The site considered here, on a bacterial PqqD family protein, asks a binder to satisfy several kinds of chemistry at once: a strand with exposed backbone hydrogen-bonding groups, a patch of nonpolar side chains, and acidic residues on either side. The binder is a nanobody (VHH). All structures and changes in binding described below are computed predictions, not measurements.

Target sequence: MSTPNEAPSLETAYRPRAELQSTVMEGEAVIVDLKSNLYFTLNATGTLVWETLERGAPLREAVARLQEHFEVTEAQARADVESLAKELLSSGLIHPRAD

Starting nanobody: EVQLVESGGGLVEAGGSLRLSCVASGLTFSTYAMAWFRQVPGQEREFVSHITSSGMIAYYADSVKGRFTISRDNAKNAMYLQMNELKPDDTAVYYCAAAFRILTNVADPNLYDFWGQGTQVTVSS

Predicted complex (target, then binder):
């Protein structure tokens, strides 16, 4: 079994798990995991990434969106997206799409 | 030097009210999510409430919903917890906490970067 296929990839689209509810207010999101009854909040950076994932877009589009809305380098935006994707995966909030 | 300083604790009769304050310094307050946790000796810290950096979204533990209200004033670098209808089970040391994170599991104390020293709330029956 290969762990690289479970690691974040900028070319991969990830999908929020179906049991989640989310809402956005003033550029900050909350995610409620209905199965575990856990609550997560996302700051402005995280919310923009989350919205990209909800549209089914690959992580590289999230990098572009962060640079469009924030004063960050491409390298920093990439690191933030990769770090967030790892946290979302480990928290069970997203899963990779094969396609 | 980040400092979070709680105040407003004290002794109160069951059914009464208290208002806790947390004043922050050494950080850009408006970029931090904030939370209240509480702890009884011999137990782990228990999540009480969380408020997003903008103040627009707030969350509460089930045990305090409808009785406690979290708020913040970013211009004053302050967070508050209005505690109404207090019960003896609310007796604890209350801590404010701050998180500068992209994703926060609101109830996980390990995800908060800075903590205050705590203020004692004692509710007598």

Numbering is sequential along each chain and follows no antibody scheme. In the starting model, binder CDR3 residues I102, T104 and V106 pair their backbones with target N43, T41 and Y39, while binder L103 sits in the nonpolar patch. In CDR2, T52, S53 and S54 hydrogen-bond to target E28. Each step alters the working design, the best so far, and is compared with it. Substitutions always refer to the binder.

Step 1 is I102→Y/N105→I in CDR3. I102 lies against target N43, D80 and L84, and N105 against target F40. The pair scores below the working design and is dropped. Y102 keeps the backbone bond to N43 and adds a hydrogen bond to D80, while I105 still meets F40. These contacts do not explain the decline, and neither substitution can be singled out.

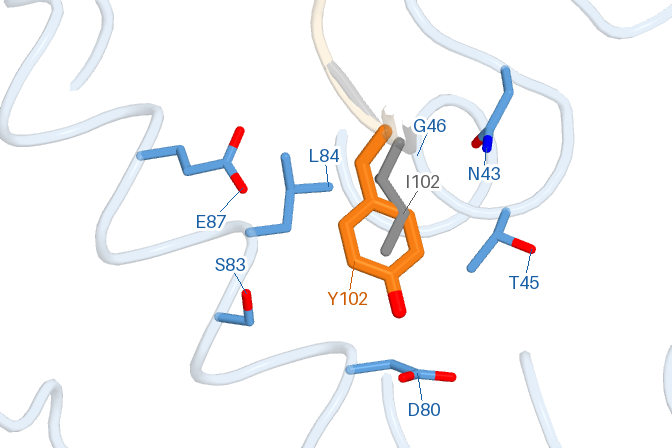
I102→Y is shown with the old side chain in gray, the new one in orange, and target residues including N43, D80 and L84 in blue. These views use one predicted model apiece and draw its polar contacts as dashes; the text goes by what most predictions agree on, which may be fewer bonds.

Step 2, T104→R, changes a residue that holds target T41 through its backbone. The substitution is predicted to be very harmful. The model cannot place the variant reliably, so there are no new contacts to read. A long, charged side chain may be hard to accommodate where the two backbones meet.

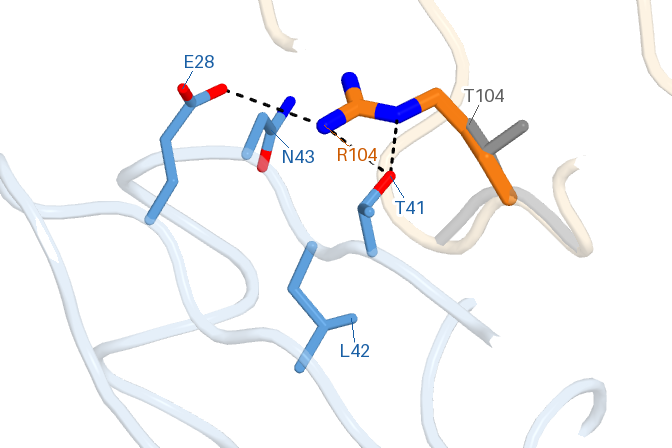
T104→R is shown with target E28, T41, L42 and N43.

Step 3 combines S54→L/T104→D. S54 bonds to target E28 through both backbone and side chain, and T104 pairs with target T41. The variant comes out behind in the prediction. The nanobody sits differently, with L54 grazing target S83 and E87 and D104 just reaching target S90 and S91. Losing the serine hydroxyl, or adding charge beside the paired strand, could disfavor the original arrangement.

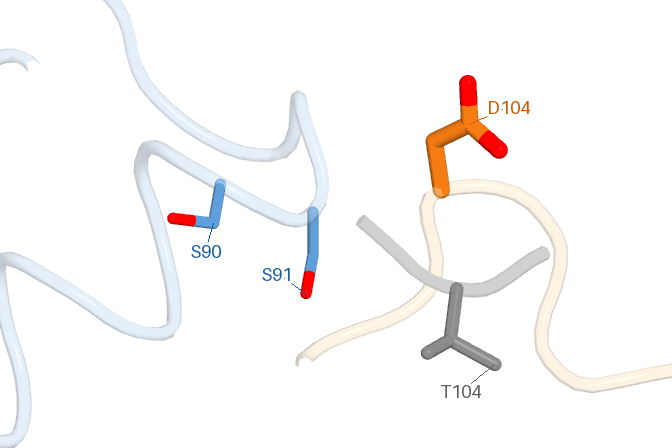
T104→D is shown in an overlay beside target S90 and S91.

Step 4, I57→V, shortens a CDR2 side chain that rests on target M25 and V30. It is predicted to destabilize the complex severely, and no dependable binding geometry emerges. Valine is only one carbon smaller, which suggests that reach toward these nonpolar residues matters.

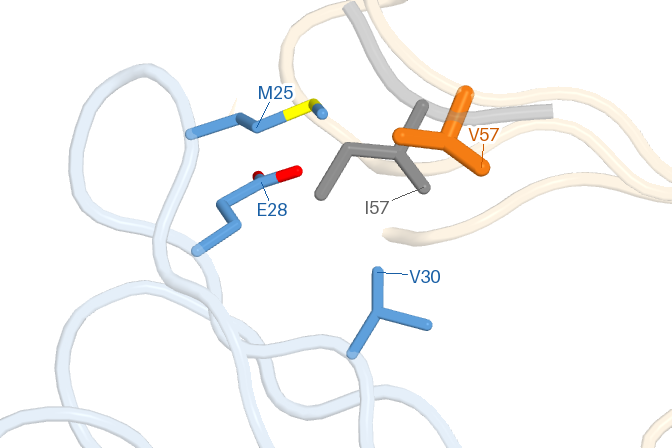
I57→V is shown with target M25, E28 and V30.

Step 5 is I57→L/Y59→D. I57 contacts target M25 and V30, and Y59, also in CDR2, covers target V30, Y39 and T41. This variant scores far below the working design, and its placement is uncertain. Leucine changes the branching at one position while aspartate replaces an aromatic ring with a charge at the other, so either could disturb the packing around V30.

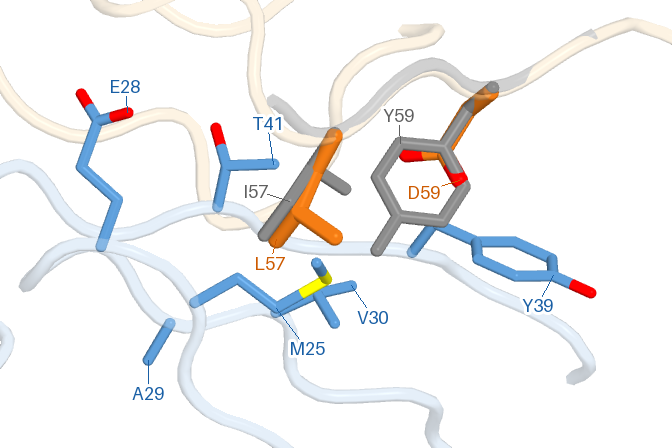
I57→L/Y59→D is overlaid on the earlier pose, with target M25, V30, Y39 and T41.

Step 6 makes Y59→D alone, removing the ring from target V30, Y39 and T41. It is predicted to be strongly harmful, again without a trustworthy pose. A small carboxylate is probably a poor cover for this largely nonpolar surface. The substitution is enough to account for step 5, leaving the effect of leucine at position 57 unknown.

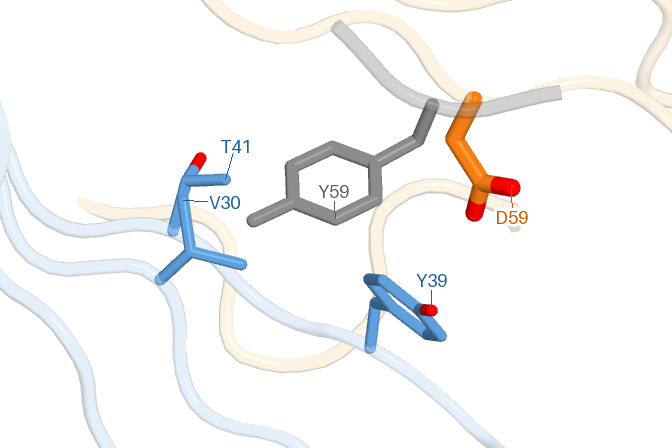
Y59→D is shown with target V30, Y39 and T41.

Step 7 introduces M56→V/T104→F. M56 in CDR2 leans on target E26, and T104 is backbone-bonded to target T41. The prediction puts the pair behind the working design. In a rearranged complex, V56 pairs with the backbone of target N43 and touches L84, while F104 meets target S91 and G92. The new contacts apparently do not make up for the original arrangement.

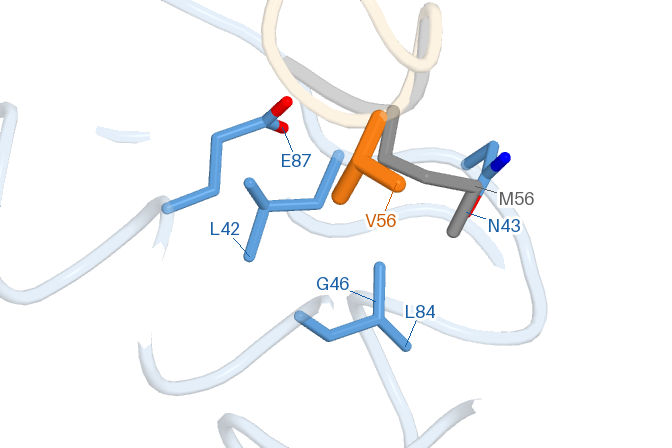
M56→V is shown in an overlay with target L42, N43, L84 and E87.

Step 8 is T31→S/T104→K. T31, in CDR1, has no consistent contact with the target, whereas T104 pairs with target T41. The combination is predicted to destabilize the complex greatly, and the model settles on no reliable pose. The resemblance to step 2 points to the long, positive side chain at position 104, although lysine is not tested alone.

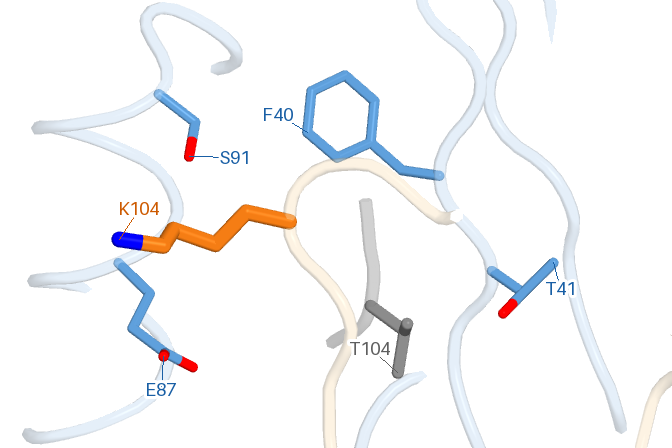
T104→K is overlaid on the earlier pose, with target F40, T41, E87 and S91.

Step 9, T31→S/M56→H, joins the same noncontacting CDR1 position with the residue that rests on target E26. The pair is predicted to be harmless but brings no gain, so it is not kept. S31 makes no lasting contact, H56 still touches E26, and binder S53 loses its backbone bond to target E28. Position 56 seems able to accept a ring, and the tolerance of S31 further implicates lysine in step 8.

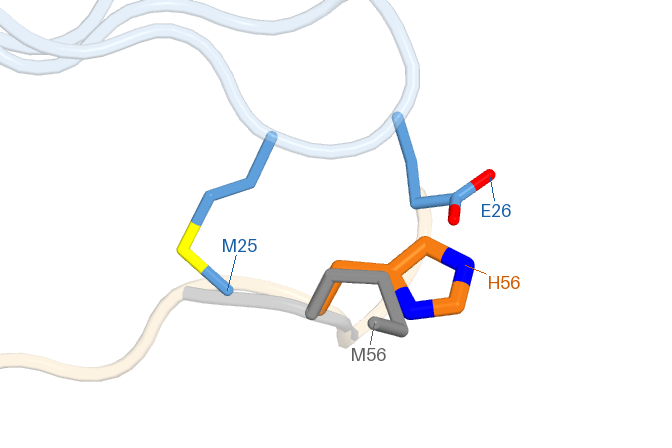
M56→H is shown with target M25 and E26.

Step 10 makes T52→S/N105→G. T52 hydrogen-bonds to target E28 and touches T41, and N105 lies on target F40. The variant scores about level with the working design, which remains the starting sequence. The pose changes, however: S52 bonds to target E87, and G105 has no steady partner. Similar predicted binding can therefore conceal a different interface.

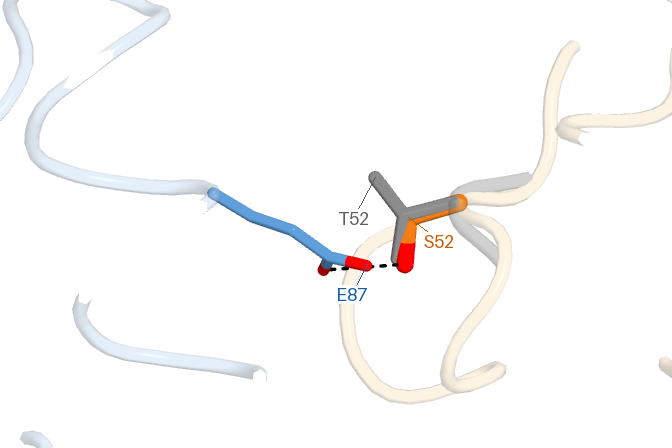
T52→S is shown in an overlay with target E87.

Step 11, M56→Y/I57→M, changes neighboring CDR2 residues, the first touching target E26 and the second target M25 and V30. The pair is predicted to be helpful and enters the working design. Y56 reaches M25 as well as E26, and M57 adds target E28 to the M25 and V30 contacts. Broader packing plausibly outweighs two losses: the hydrogen bond from binder T52 to target E28 and the salt bridge from binder R101 to target E87. The separate contributions of the substitutions are unknown.

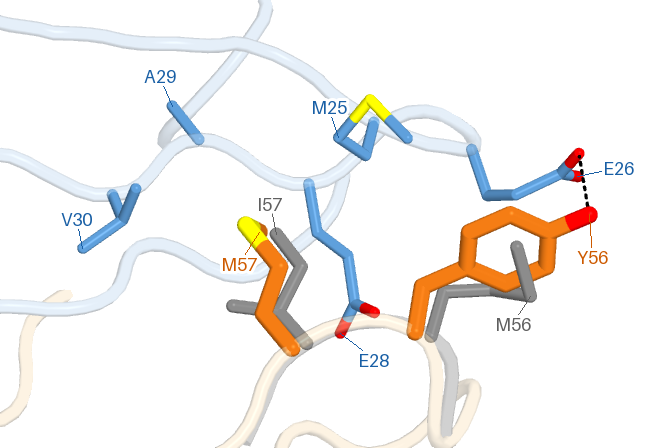
M56→Y/I57→M is shown with target M25, E26, E28 and V30.

Step 12 is S54→W/N105→F. S54 hydrogen-bonds to target E28, and N105 contacts target F40. The variant comes out far behind in the prediction and cannot be positioned with confidence. Tryptophan removes a hydroxyl suited to the carboxylate and adds considerable bulk, which is a plausible cause, but the phenylalanine may also contribute.

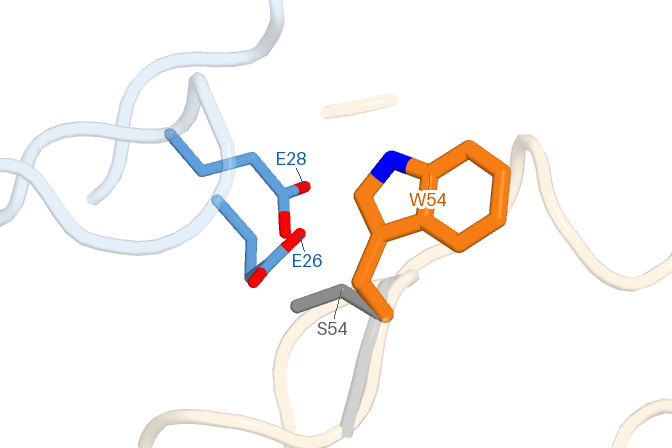
S54→W is overlaid on the earlier pose, with target E26 and E28.

Step 13 introduces T52→Q/I102→V. T52 now rests on target T41, while I102 contacts target N43, T45, D80 and L84. Together the substitutions are predicted to destabilize the complex. Q52 only brushes target E28, and V102 retains N43 and L84 but loses T45 and D80. Binder H50 also loses its hydrogen bond to T41, and binder S53 and S54 lose their backbone bonds to E28. The longer glutamine may unsettle CDR2 while the shorter valine reduces CDR3 packing.

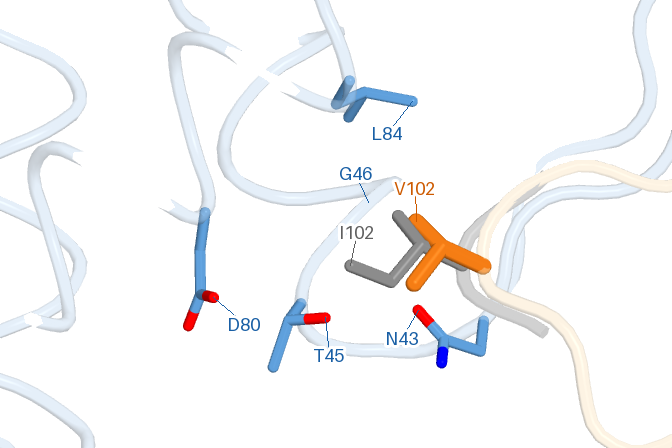
I102→V is shown with target N43, T45, D80 and L84.

Step 14 is Y56→K/L103→N. Y56 lies on target M25 and E26, and L103 nestles among target F40, L42, L84, E87, L88 and L93. The result scores far below the working design, with no credible pose. Burying a polar amide in that mostly nonpolar pocket is probably costly, although its effect cannot be separated from the loss of the tyrosine.

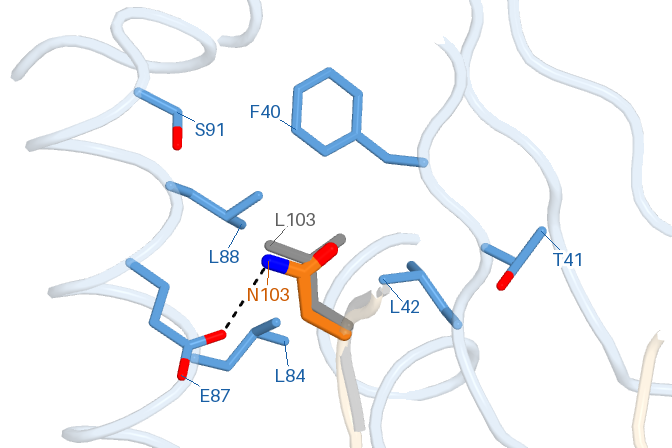
L103→N is shown with target F40, L42, L84, E87 and L88.

Step 15 makes I102→R/T104→L. I102 touches target N43, T45, D80 and L84, and the two positions pair with the backbones of target N43 and T41, respectively. The variant is predicted to stabilize the complex and becomes the working design. Both backbone bonds persist, and R102 forms salt bridges with target D80 and E87, plus hydrogen bonds to S83 and the D80 backbone. Binder V106 regains contact with T41, while binder H50 loses its hydrogen bond and T52 its packing there, and binder L103 loses L84.

Charge pairing with the acidic helix is a likely source of the gain, but neither substitution is isolated. Leucine, uncharged and smaller than phenylalanine, may fit position 104 more easily than the earlier replacements.

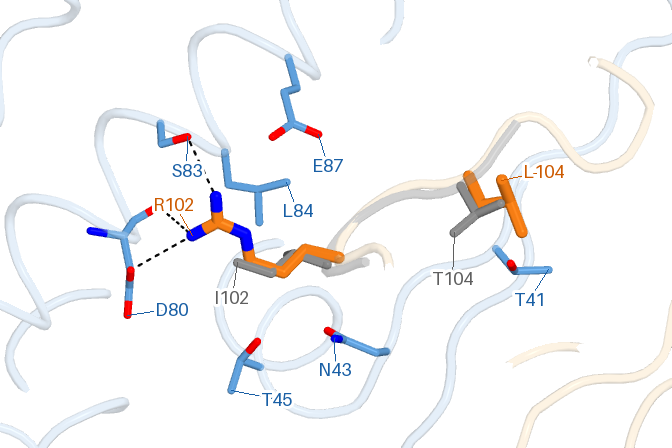
I102→R/T104→L is shown with target T41, N43, D80, S83 and E87.

Step 16, V106→I, enlarges a CDR3 residue that pairs with the backbone of target Y39 and rests against Y39 and T41. It scores above the working design and is retained. I106 has the same partners and the same backbone bond, so the contacts alone do not explain the gain. The extra carbon may fill the space over the strand more completely.

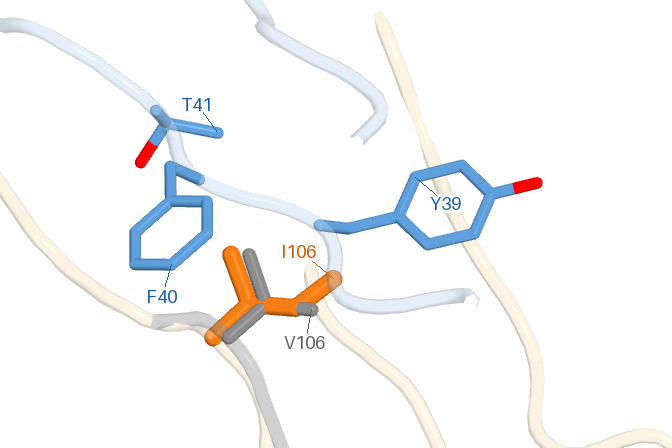
V106→I is shown with target Y39, F40 and T41.

The best design overall carries M56→Y/I57→M/I102→R/T104→L/V106→I. It comes out far ahead of the starting nanobody in the prediction, and its interface is modelled with confidence. In this model, binder R102 keeps its salt bridge to target D80 and its hydrogen bond to S83, but not the bridge to E87.

Final nanobody: EVQLVESGGGLVEAGGSLRLSCVASGLTFSTYAMAWFRQVPGQEREFVSHITSSGYMAYYADSVKGRFTISRDNAKNAMYLQMNELKPDDTAVYYCAAAFRRLLNIADPNLYDFWGQGTQVTVSS

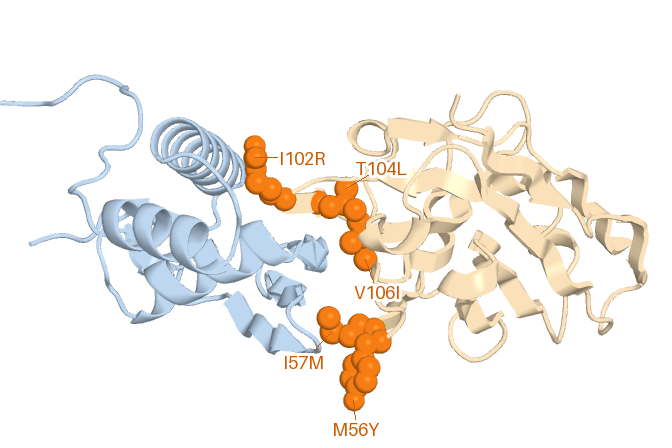
The whole final complex shows the target in pale blue, the binder in pale orange, and side chains that differ from the start as orange spheres.

The predictions favor a binder whose CDR3 backbone, at positions 102, 104 and 106, pairs with target N43, T41 and Y39. Along that stretch, the preferred design has arginine at 102 facing target D80 and S83, leucine at 103 in the pocket around target F40, L42, L88 and L93, an uncharged residue of moderate size such as leucine at 104, and isoleucine at 106. In CDR2, it keeps small hydrogen-bonding serines at 53 and 54 for target E28, combines tyrosine at 56 with methionine at 57 over target M25, E26 and V30, and retains tyrosine at 59 against target V30 and Y39.

The clearest predicted liabilities are valine at binder position 57, aspartate at 59 and arginine at 104, each tested alone. Paired substitutions also argue, less directly, against bulky residues at 54, a polar residue at 103, and other charged residues or phenylalanine at 104. Although the site carries several acidic residues, the predictions favor added positive charge only in the design where it meets the acidic helix from position 102.